Interviewer: The target is the peptidase C39 domain of CyaB, the cyclolysin secretion/processing ATP-binding protein of Bordetella pertussis.

Target sequence: QCASVPDSGLLCLVMLARYHGLAADPEQLRHEFAEQAFCSETIQLAARRVGLKVRRHRPAPARLPRAPLPAIALDRQGGYFVLARFEPGADQAVLIQRPGQAPARLGQAEFEALWAGELLLC

Starting minibinder: QPNVVFEKELFSKKVGKTYTIKGVKVSDFILWFFKDKETGELKLMAEAESEEEAMKYIKEFLPELF

Backbone model:
Amino acid sequence: QCASVPDSGLLCLVMLARYHGLAADPEQLRHEFAEQAFCSETIQLAARRVGLKVRRHRPAPARLPRAPLPAIALDRQGGYFVLARFEPGADQAVLIQRPGQAPARLGQAEFEALWAGELLLC
Amino acid sequence: QPNVVFEKELFSKKVGKTYTIKGVKVSDFILWFFKDKETGELKLMAEAESEEEAMKYIKEFLPELF
């Protein structure tokens, strides 16, 4: 299963598209992709449809702060969330946005427990 | 940009910088972007039902601006 929150991959893609000023209609994308779950491959295909180029990466942790953000991140339950910002400072905290939830600040240990080690980068 | 429902600037006297607050309607929710106006750096992305709620998140996560 790709998502613990229904359509989290689709919603993260829509958020990224809107961040970049692109039109992306979640209902139209669900229809075009035959209501299938938005796992990483489907996210990449749908991204191209709306004018985004999205690539899968598994960065080493030391290289993670260099990643272009915002990005879509895979969680360990097979869902997706937006990794929006690395905060300055020694503790390497991150700001994330999960579809349908409040934004959250995570410390390094919390983020490592959540994140499956894959990003989808624009 | 399609579906912009709110756009405003916020000046932080404490930091001496101007930020932009933008809300974009996405089907049945609003997505909010809070950015450094000069650099374009995204400071916060949030789903929120209103400007008031978005401002609560901004104050919560970026208290140094106030």

All structures and binding outcomes here are computed predictions, with no measurements behind them.

Tell me if the binder change Leu42Phe compromises binding.

Designer: Yes, predicted binding suffers badly. Leu42 sits in a binder loop, against the target's Tyr19 and Pro70. With phenylalanine there, the binder has no reliable placement. Both side chains are hydrophobic, so the trouble may be the larger, rigid ring.

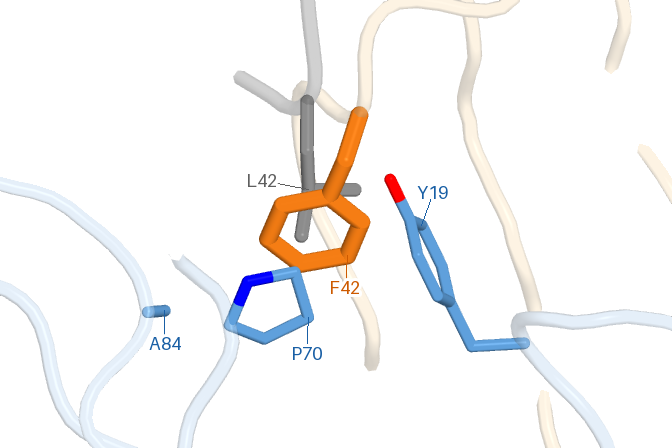
Leu42Phe, with the old side chain in gray, the new one in orange, and target residues Tyr19, Pro70 and Ala84 in blue. In every panel, a dashed line is a polar contact in that particular model; the description keeps to bonds found in a majority of the models.

Interviewer: Is the Met45Asp variant predicted to be the better binder?

Designer: No, it is predicted to be far worse. Met45, on the binder's fourth strand, rests against the target's Tyr19, Pro70 and Val82. Aspartate leaves the binding mode uncertain, probably because a short, charged side chain is costly to bury in that hydrophobic patch.

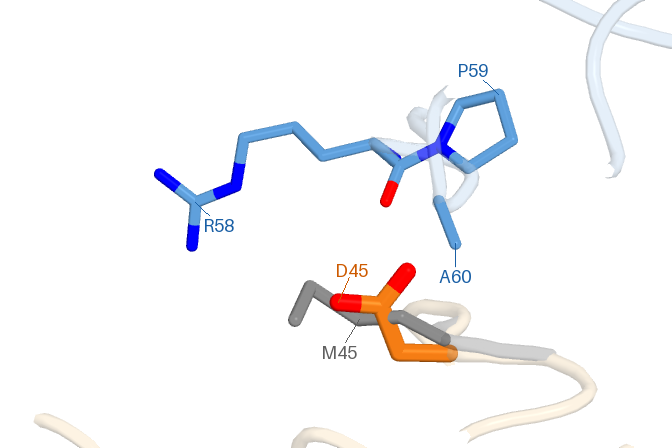
Met45Asp, with the old binder overlaid on the new pose, near target residues Arg58, Pro59 and Ala60.

Interviewer: After Phe29Met, how well does this binder bind?

Designer: Probably about as well as before. Phe29, on the third strand, only grazes the target's Leu11, and methionine makes no lasting contact. A few contacts shift elsewhere, but the ring seems dispensable. The starting design stays.

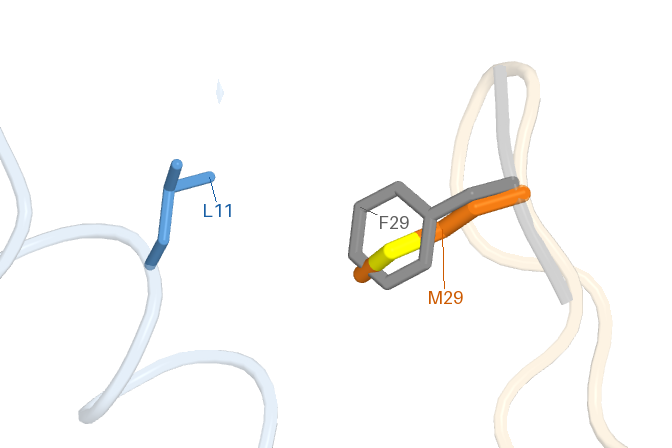
Phe29Met beside the target's Leu11.

Interviewer: Does Lys35Phe+Leu42Phe make it a weaker binder?

Designer: Yes, much weaker in the prediction. Position 35, on the third strand, loses its contact with the target's Tyr19. Phe42 reaches the target's Tyr19, Pro70 and Ala84, but the salt bridge from binder Glu41 to target Arg85 disappears. Leu42Phe is damaging alone, so the part played by Lys35Phe is unclear.

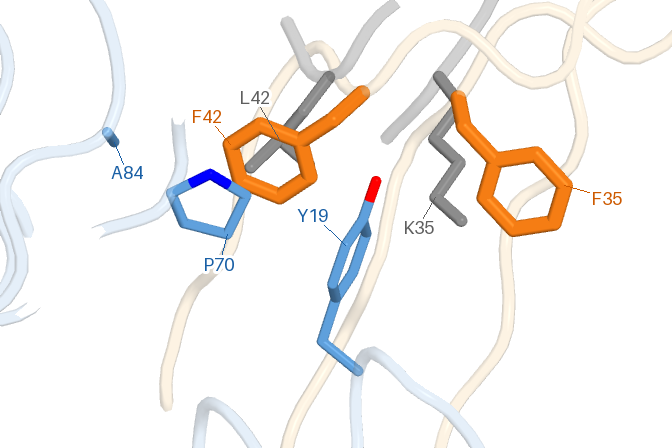
Lys35Phe+Leu42Phe with target residues Tyr19, Pro70 and Ala84.

Interviewer: Tell me if Asn3Lys+Met45Leu compromises binding.

Designer: Yes, the predicted loss is large. The binder's Asn3, in a loop, only brushes target Arg18, while its Met45 lies in the hydrophobic patch. The variant has no dependable pose. Branched leucine may fit less well than flexible methionine, or lysine may repel the arginine; the pair doesn't separate these possibilities.

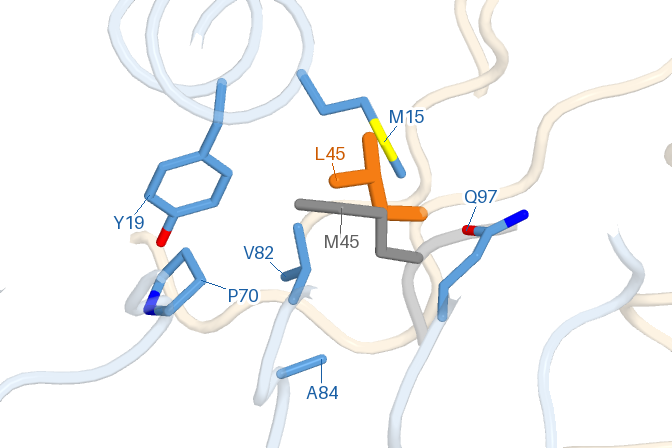
Met45Leu among target residues Met15, Tyr19, Pro70 and Val82.

Interviewer: Is the Tyr57Leu variant predicted to bind better?

Designer: No, it is predicted to bind far worse. Tyr57, on the binder's helix, lies against the target's Ala102 and Pro103. With leucine, the complex is no longer modelled with confidence. Aromatic rings stack well on proline, and leucine may be unable to replace that flat surface.

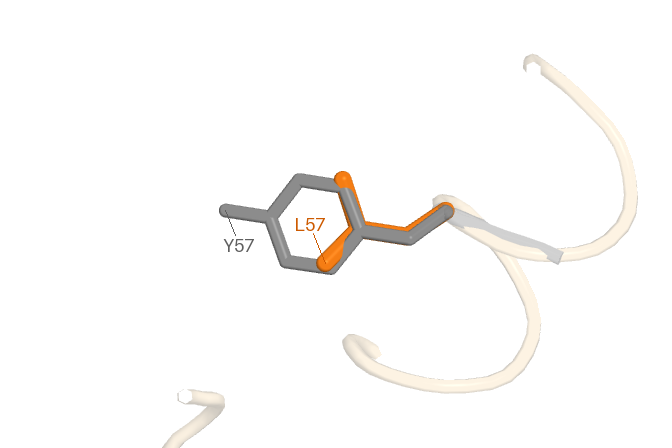
Tyr57Leu, with the old binder superimposed on the new pose.

Interviewer: How well does it bind after Lys43Glu+Phe61Glu?

Designer: Probably far less well. Lys43, on the fourth strand, sits by the target's Arg85, where an opposite charge looks attractive. But Phe61, on the helix, covers the target's Leu95, Pro103, Ala104 and Arg105. No convincing pose remains. Putting a charge on that largely nonpolar surface may be the cause, though neither change is isolated.

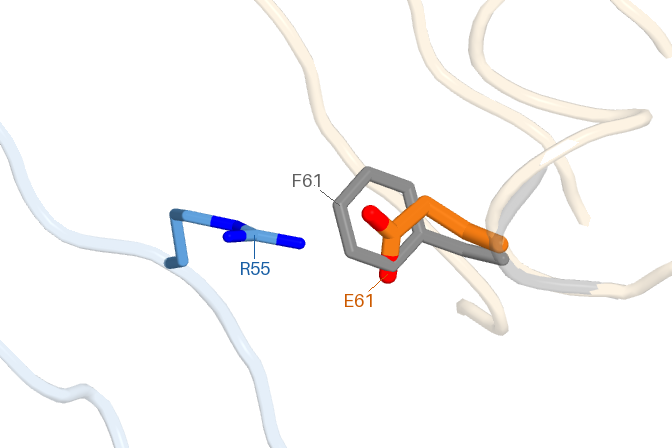
Phe61Glu, with the old binder overlaid on the new pose, near the target's Arg55.

Interviewer: Does Gln1Lys weaken binding?

Designer: No, predicted binding is essentially unchanged. Gln1, at the binder's tip, touches the target's Gly21, whereas lysine finds no steady partner. That terminal contact appears to matter little, and the starting design remains the best design so far.

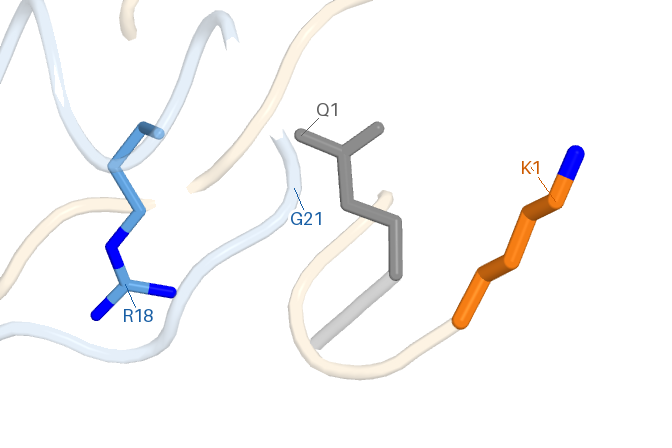
Gln1Lys with target residues Arg18 and Gly21.

Interviewer: Tell me if Lys43Tyr+Met45Gln compromises binding.

Designer: Yes, it is predicted to do so severely. These fourth-strand positions ordinarily meet the target's Arg85 and the patch around its Tyr19, and the variant cannot be placed reliably. Glutamine is close to methionine in size but polar, which may suit that patch poorly. The tyrosine could also contribute.

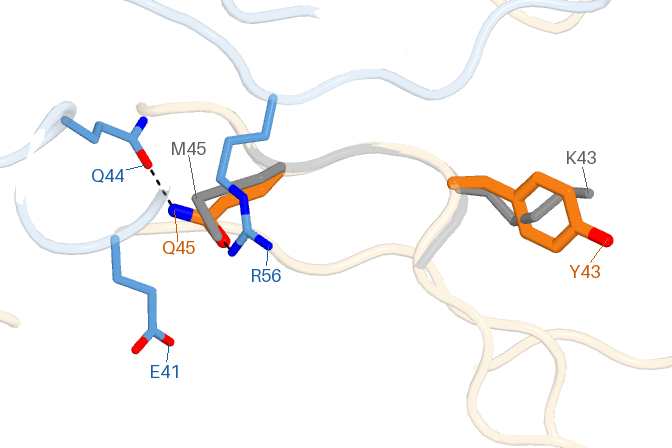
Lys43Tyr+Met45Gln, with the old binder overlaid on the new pose, near target residues Glu41, Gln44 and Arg56.

Interviewer: Is Val26Tyr+Leu31Phe predicted to give the better binder?

Designer: No, the prediction is far worse. Val26, on the second strand, touches the target's Arg18, and Leu31, on the third, touches the target's Met15. With both enlarged, the pose becomes uncertain. There may be too little room for the rings against this target helix.

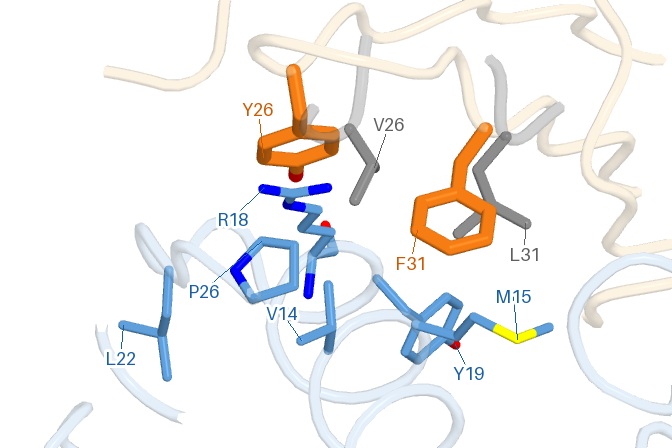
Val26Tyr+Leu31Phe with target residues Val14, Met15, Arg18 and Tyr19.

Interviewer: After Gln1Asn, how well does it bind?

Designer: Probably much as before. The shorter amide gives up the contact with target Gly21. Elsewhere, gains such as a hydrogen bond from binder Ser27 to target Glu27 come with losses, including the backbone bond from binder Lys25 to target Arg18. The change isn't kept.

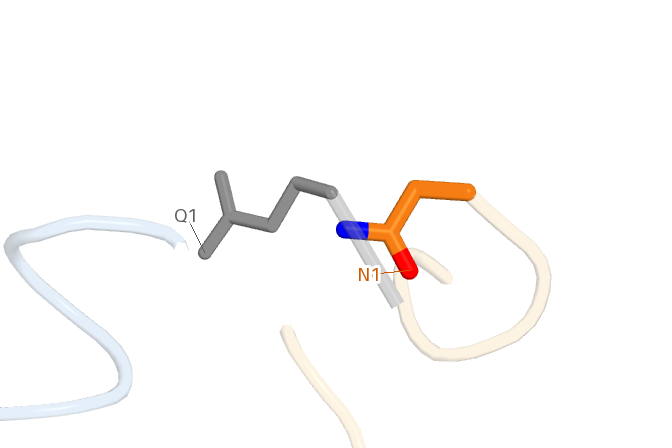
Gln1Asn, with the old binder superimposed on the new pose.

Interviewer: Does Glu47Gln+Phe61Leu make it a weaker binder?

Designer: No, it is predicted to be a stronger one. On the fourth strand, Gln47 keeps a backbone hydrogen bond to target Gln97 and a bond to the backbone of target Gly100, but loses glutamate's packing. On the helix, Leu61 retains the target's Pro103 and Ala104 and a backbone bond to its Arg105, while binder Leu44 takes over contact with target Leu95.

A neutral amide may be easier to bury, or leucine may let the helix settle better. Neither can take the credit alone, and both carry forward in the best design so far.

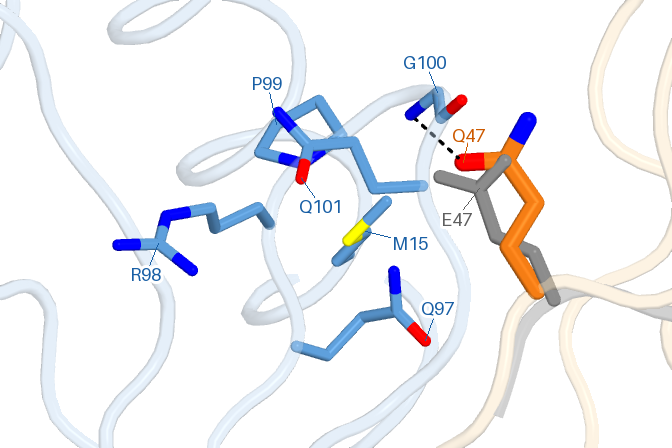
Glu47Gln with the target's Met15, Gln97, Pro99 and Gly100.

Interviewer: Tell me if Leu31Tyr+Gln47Thr compromises that design.

Designer: Yes, predicted binding is weaker. Tyr31 extends beyond the target's Met15 to its Val14 and Arg18, but Thr47 loses the hydrogen bond to target Gly100, perhaps because it is too short. Either change could be responsible; a broader contact does not guarantee a better fit.

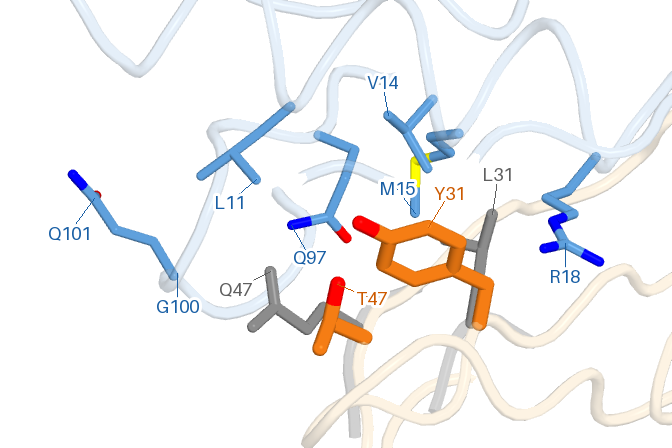
Leu31Tyr+Gln47Thr with target residues Val14, Met15, Arg18, Gln97 and Gly100.

Interviewer: Is the Lys25Thr variant predicted to be better?

Designer: No, it is predicted to be comparable. This second-strand position hydrogen-bonds to the target's Arg18 through its backbone, which threonine does too. That probably explains why the side chain matters little here. Lysine stays.

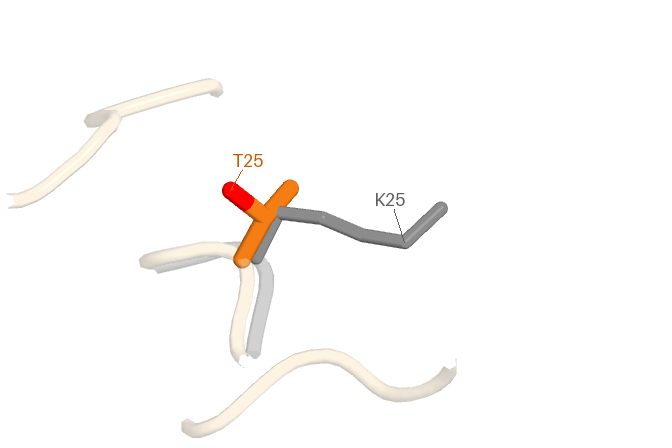
Lys25Thr on the binder.

Interviewer: How well does it bind after Val26Tyr alone?

Designer: Probably far less well than the best design so far. Val26 fits against the target's Arg18 and Pro26, and tyrosine keeps only Arg18. Binder Asp28 gains a salt bridge to that arginine, but binder Lys25 and Phe33 lose their hold on it. The bulky ring appears to unsettle its neighbours.

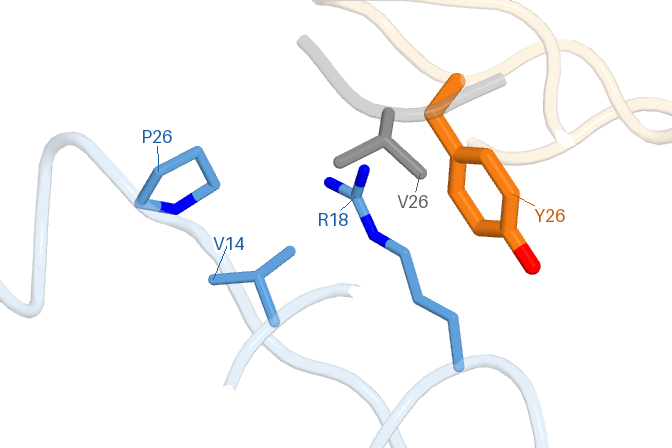
Val26Tyr with target residues Val14, Arg18 and Pro26.

Interviewer: Does Phe6Met weaken binding?

Designer: No, predicted binding is stronger. Position 6 is on the binder's first strand, and neither side chain makes sustained contact with the target, so the contacts don't explain the gain. Phe6Met joins the best design so far.

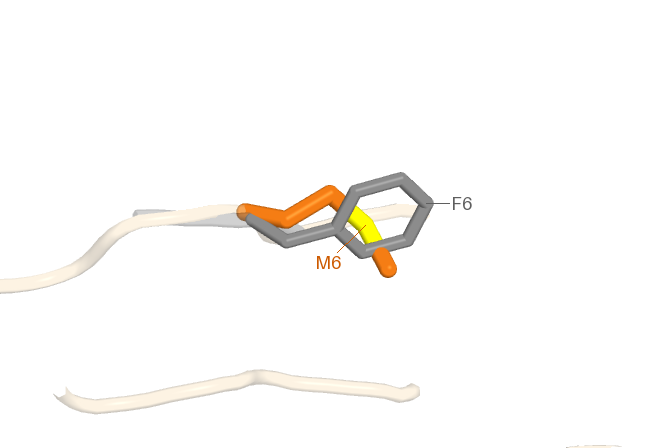
Phe6Met on the binder.

Interviewer: Tell me if Gln47Leu compromises binding.

Designer: Yes, predicted binding drops sharply. Leucine keeps the backbone bond to target Gln97 and leans on that residue and target Pro99, but its side chain cannot hydrogen-bond to target Gly100. Glutamate and glutamine both make that bond, while threonine and leucine don't, suggesting that a long, polar side chain matters. Gln47 stays.

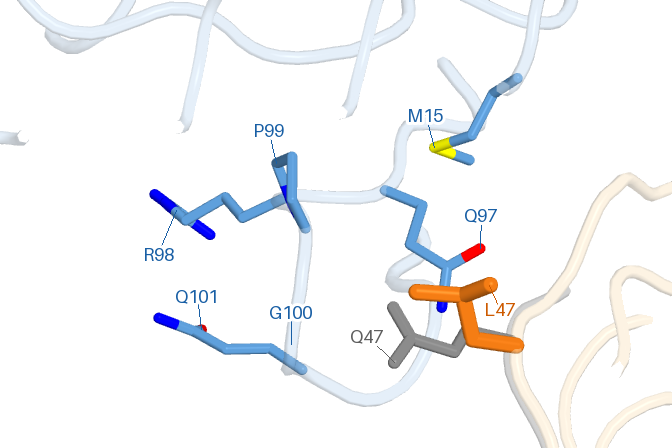
Gln47Leu with the target's Met15, Gln97, Pro99 and Gly100.

Interviewer: Is the Val26Trp variant predicted to be the better binder?

Designer: No, it is predicted to be much worse. Like tyrosine, tryptophan touches target Arg18 but loses target Pro26. Binder Asp28 again gains its salt bridge while binder Lys25 loses its backbone bond. Two large aromatics behaving alike point to limited space.

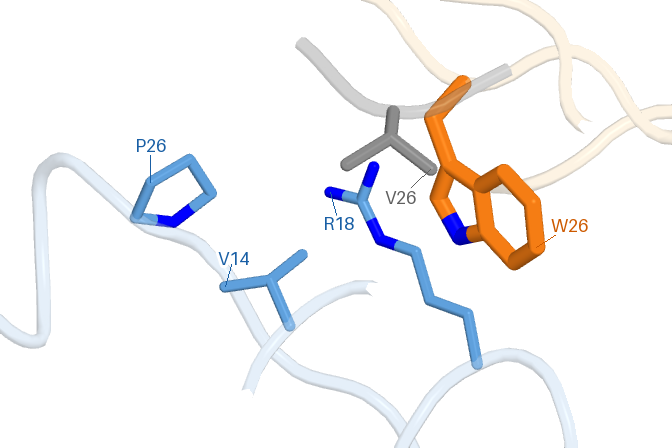
Val26Trp with target residues Val14, Arg18 and Pro26.

Interviewer: After Lys43Leu, how well does this binder bind?

Designer: Probably slightly better than before. Lys43 lies against the target's Arg85, bringing two positive charges together. Leucine preserves the contact without the charge, which plausibly relieves some repulsion. The change is kept.

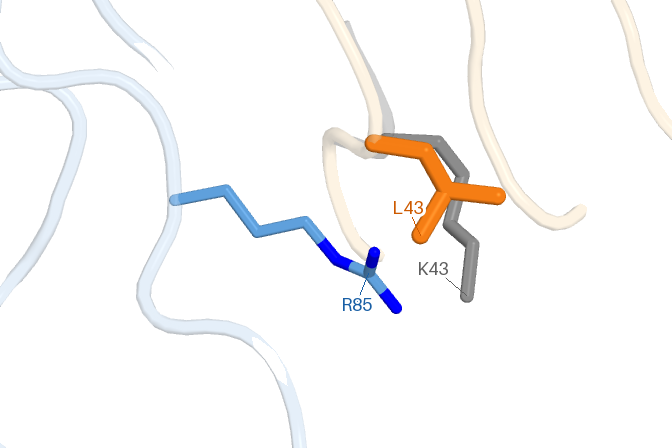
Lys43Leu beside the target's Arg85.

Interviewer: Which design is best overall?

Designer: The one carrying Phe6Met+Lys43Leu+Glu47Gln+Phe61Leu. It is predicted to bind far better than the starting design, and its interface is modelled with confidence.

Final sequence: QPNVVMEKELFSKKVGKTYTIKGVKVSDFILWFFKDKETGELLLMAQAESEEEAMKYIKELLPELF

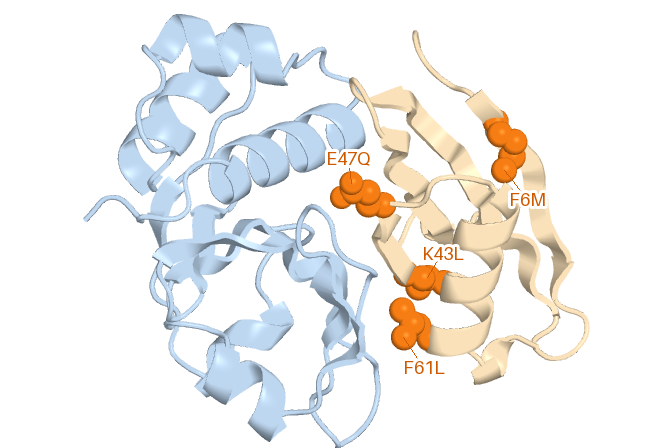
The whole final complex, with the target in pale blue, the binder in pale orange, and side chains that differ from the start as orange spheres.

Interviewer: What does this target want from a binder?

Designer: The predictions favor closely fitted hydrophobic side chains. The binder's Leu42 and Met45 cover the patch around target Tyr19 and Pro70, with binder Phe33 alongside. A compact valine at binder position 26 suits the target's Arg18 and Pro26, and binder Leu31 meets target Met15. Around target Pro103, the favored design has an aromatic Tyr57 and a nonpolar Leu61.

They also favor a long, polar side chain at binder position 47 that reaches the backbone of target Gly100, with glutamine's advantage seen only together with Leu61. Uncharged leucine at binder position 43 is slightly preferred beside target Arg85. Methionine at binder position 6 helps for reasons the contacts don't show, while positions 1, 25 and 29 tolerate the changes tried.

On the binder, the predictions argue against large aromatics at 26, phenylalanine at 42, aspartate at 45, and leucine at 47 or 57. Other replacements for Met45, and a charge at 61, also look risky, though that evidence comes only from paired changes.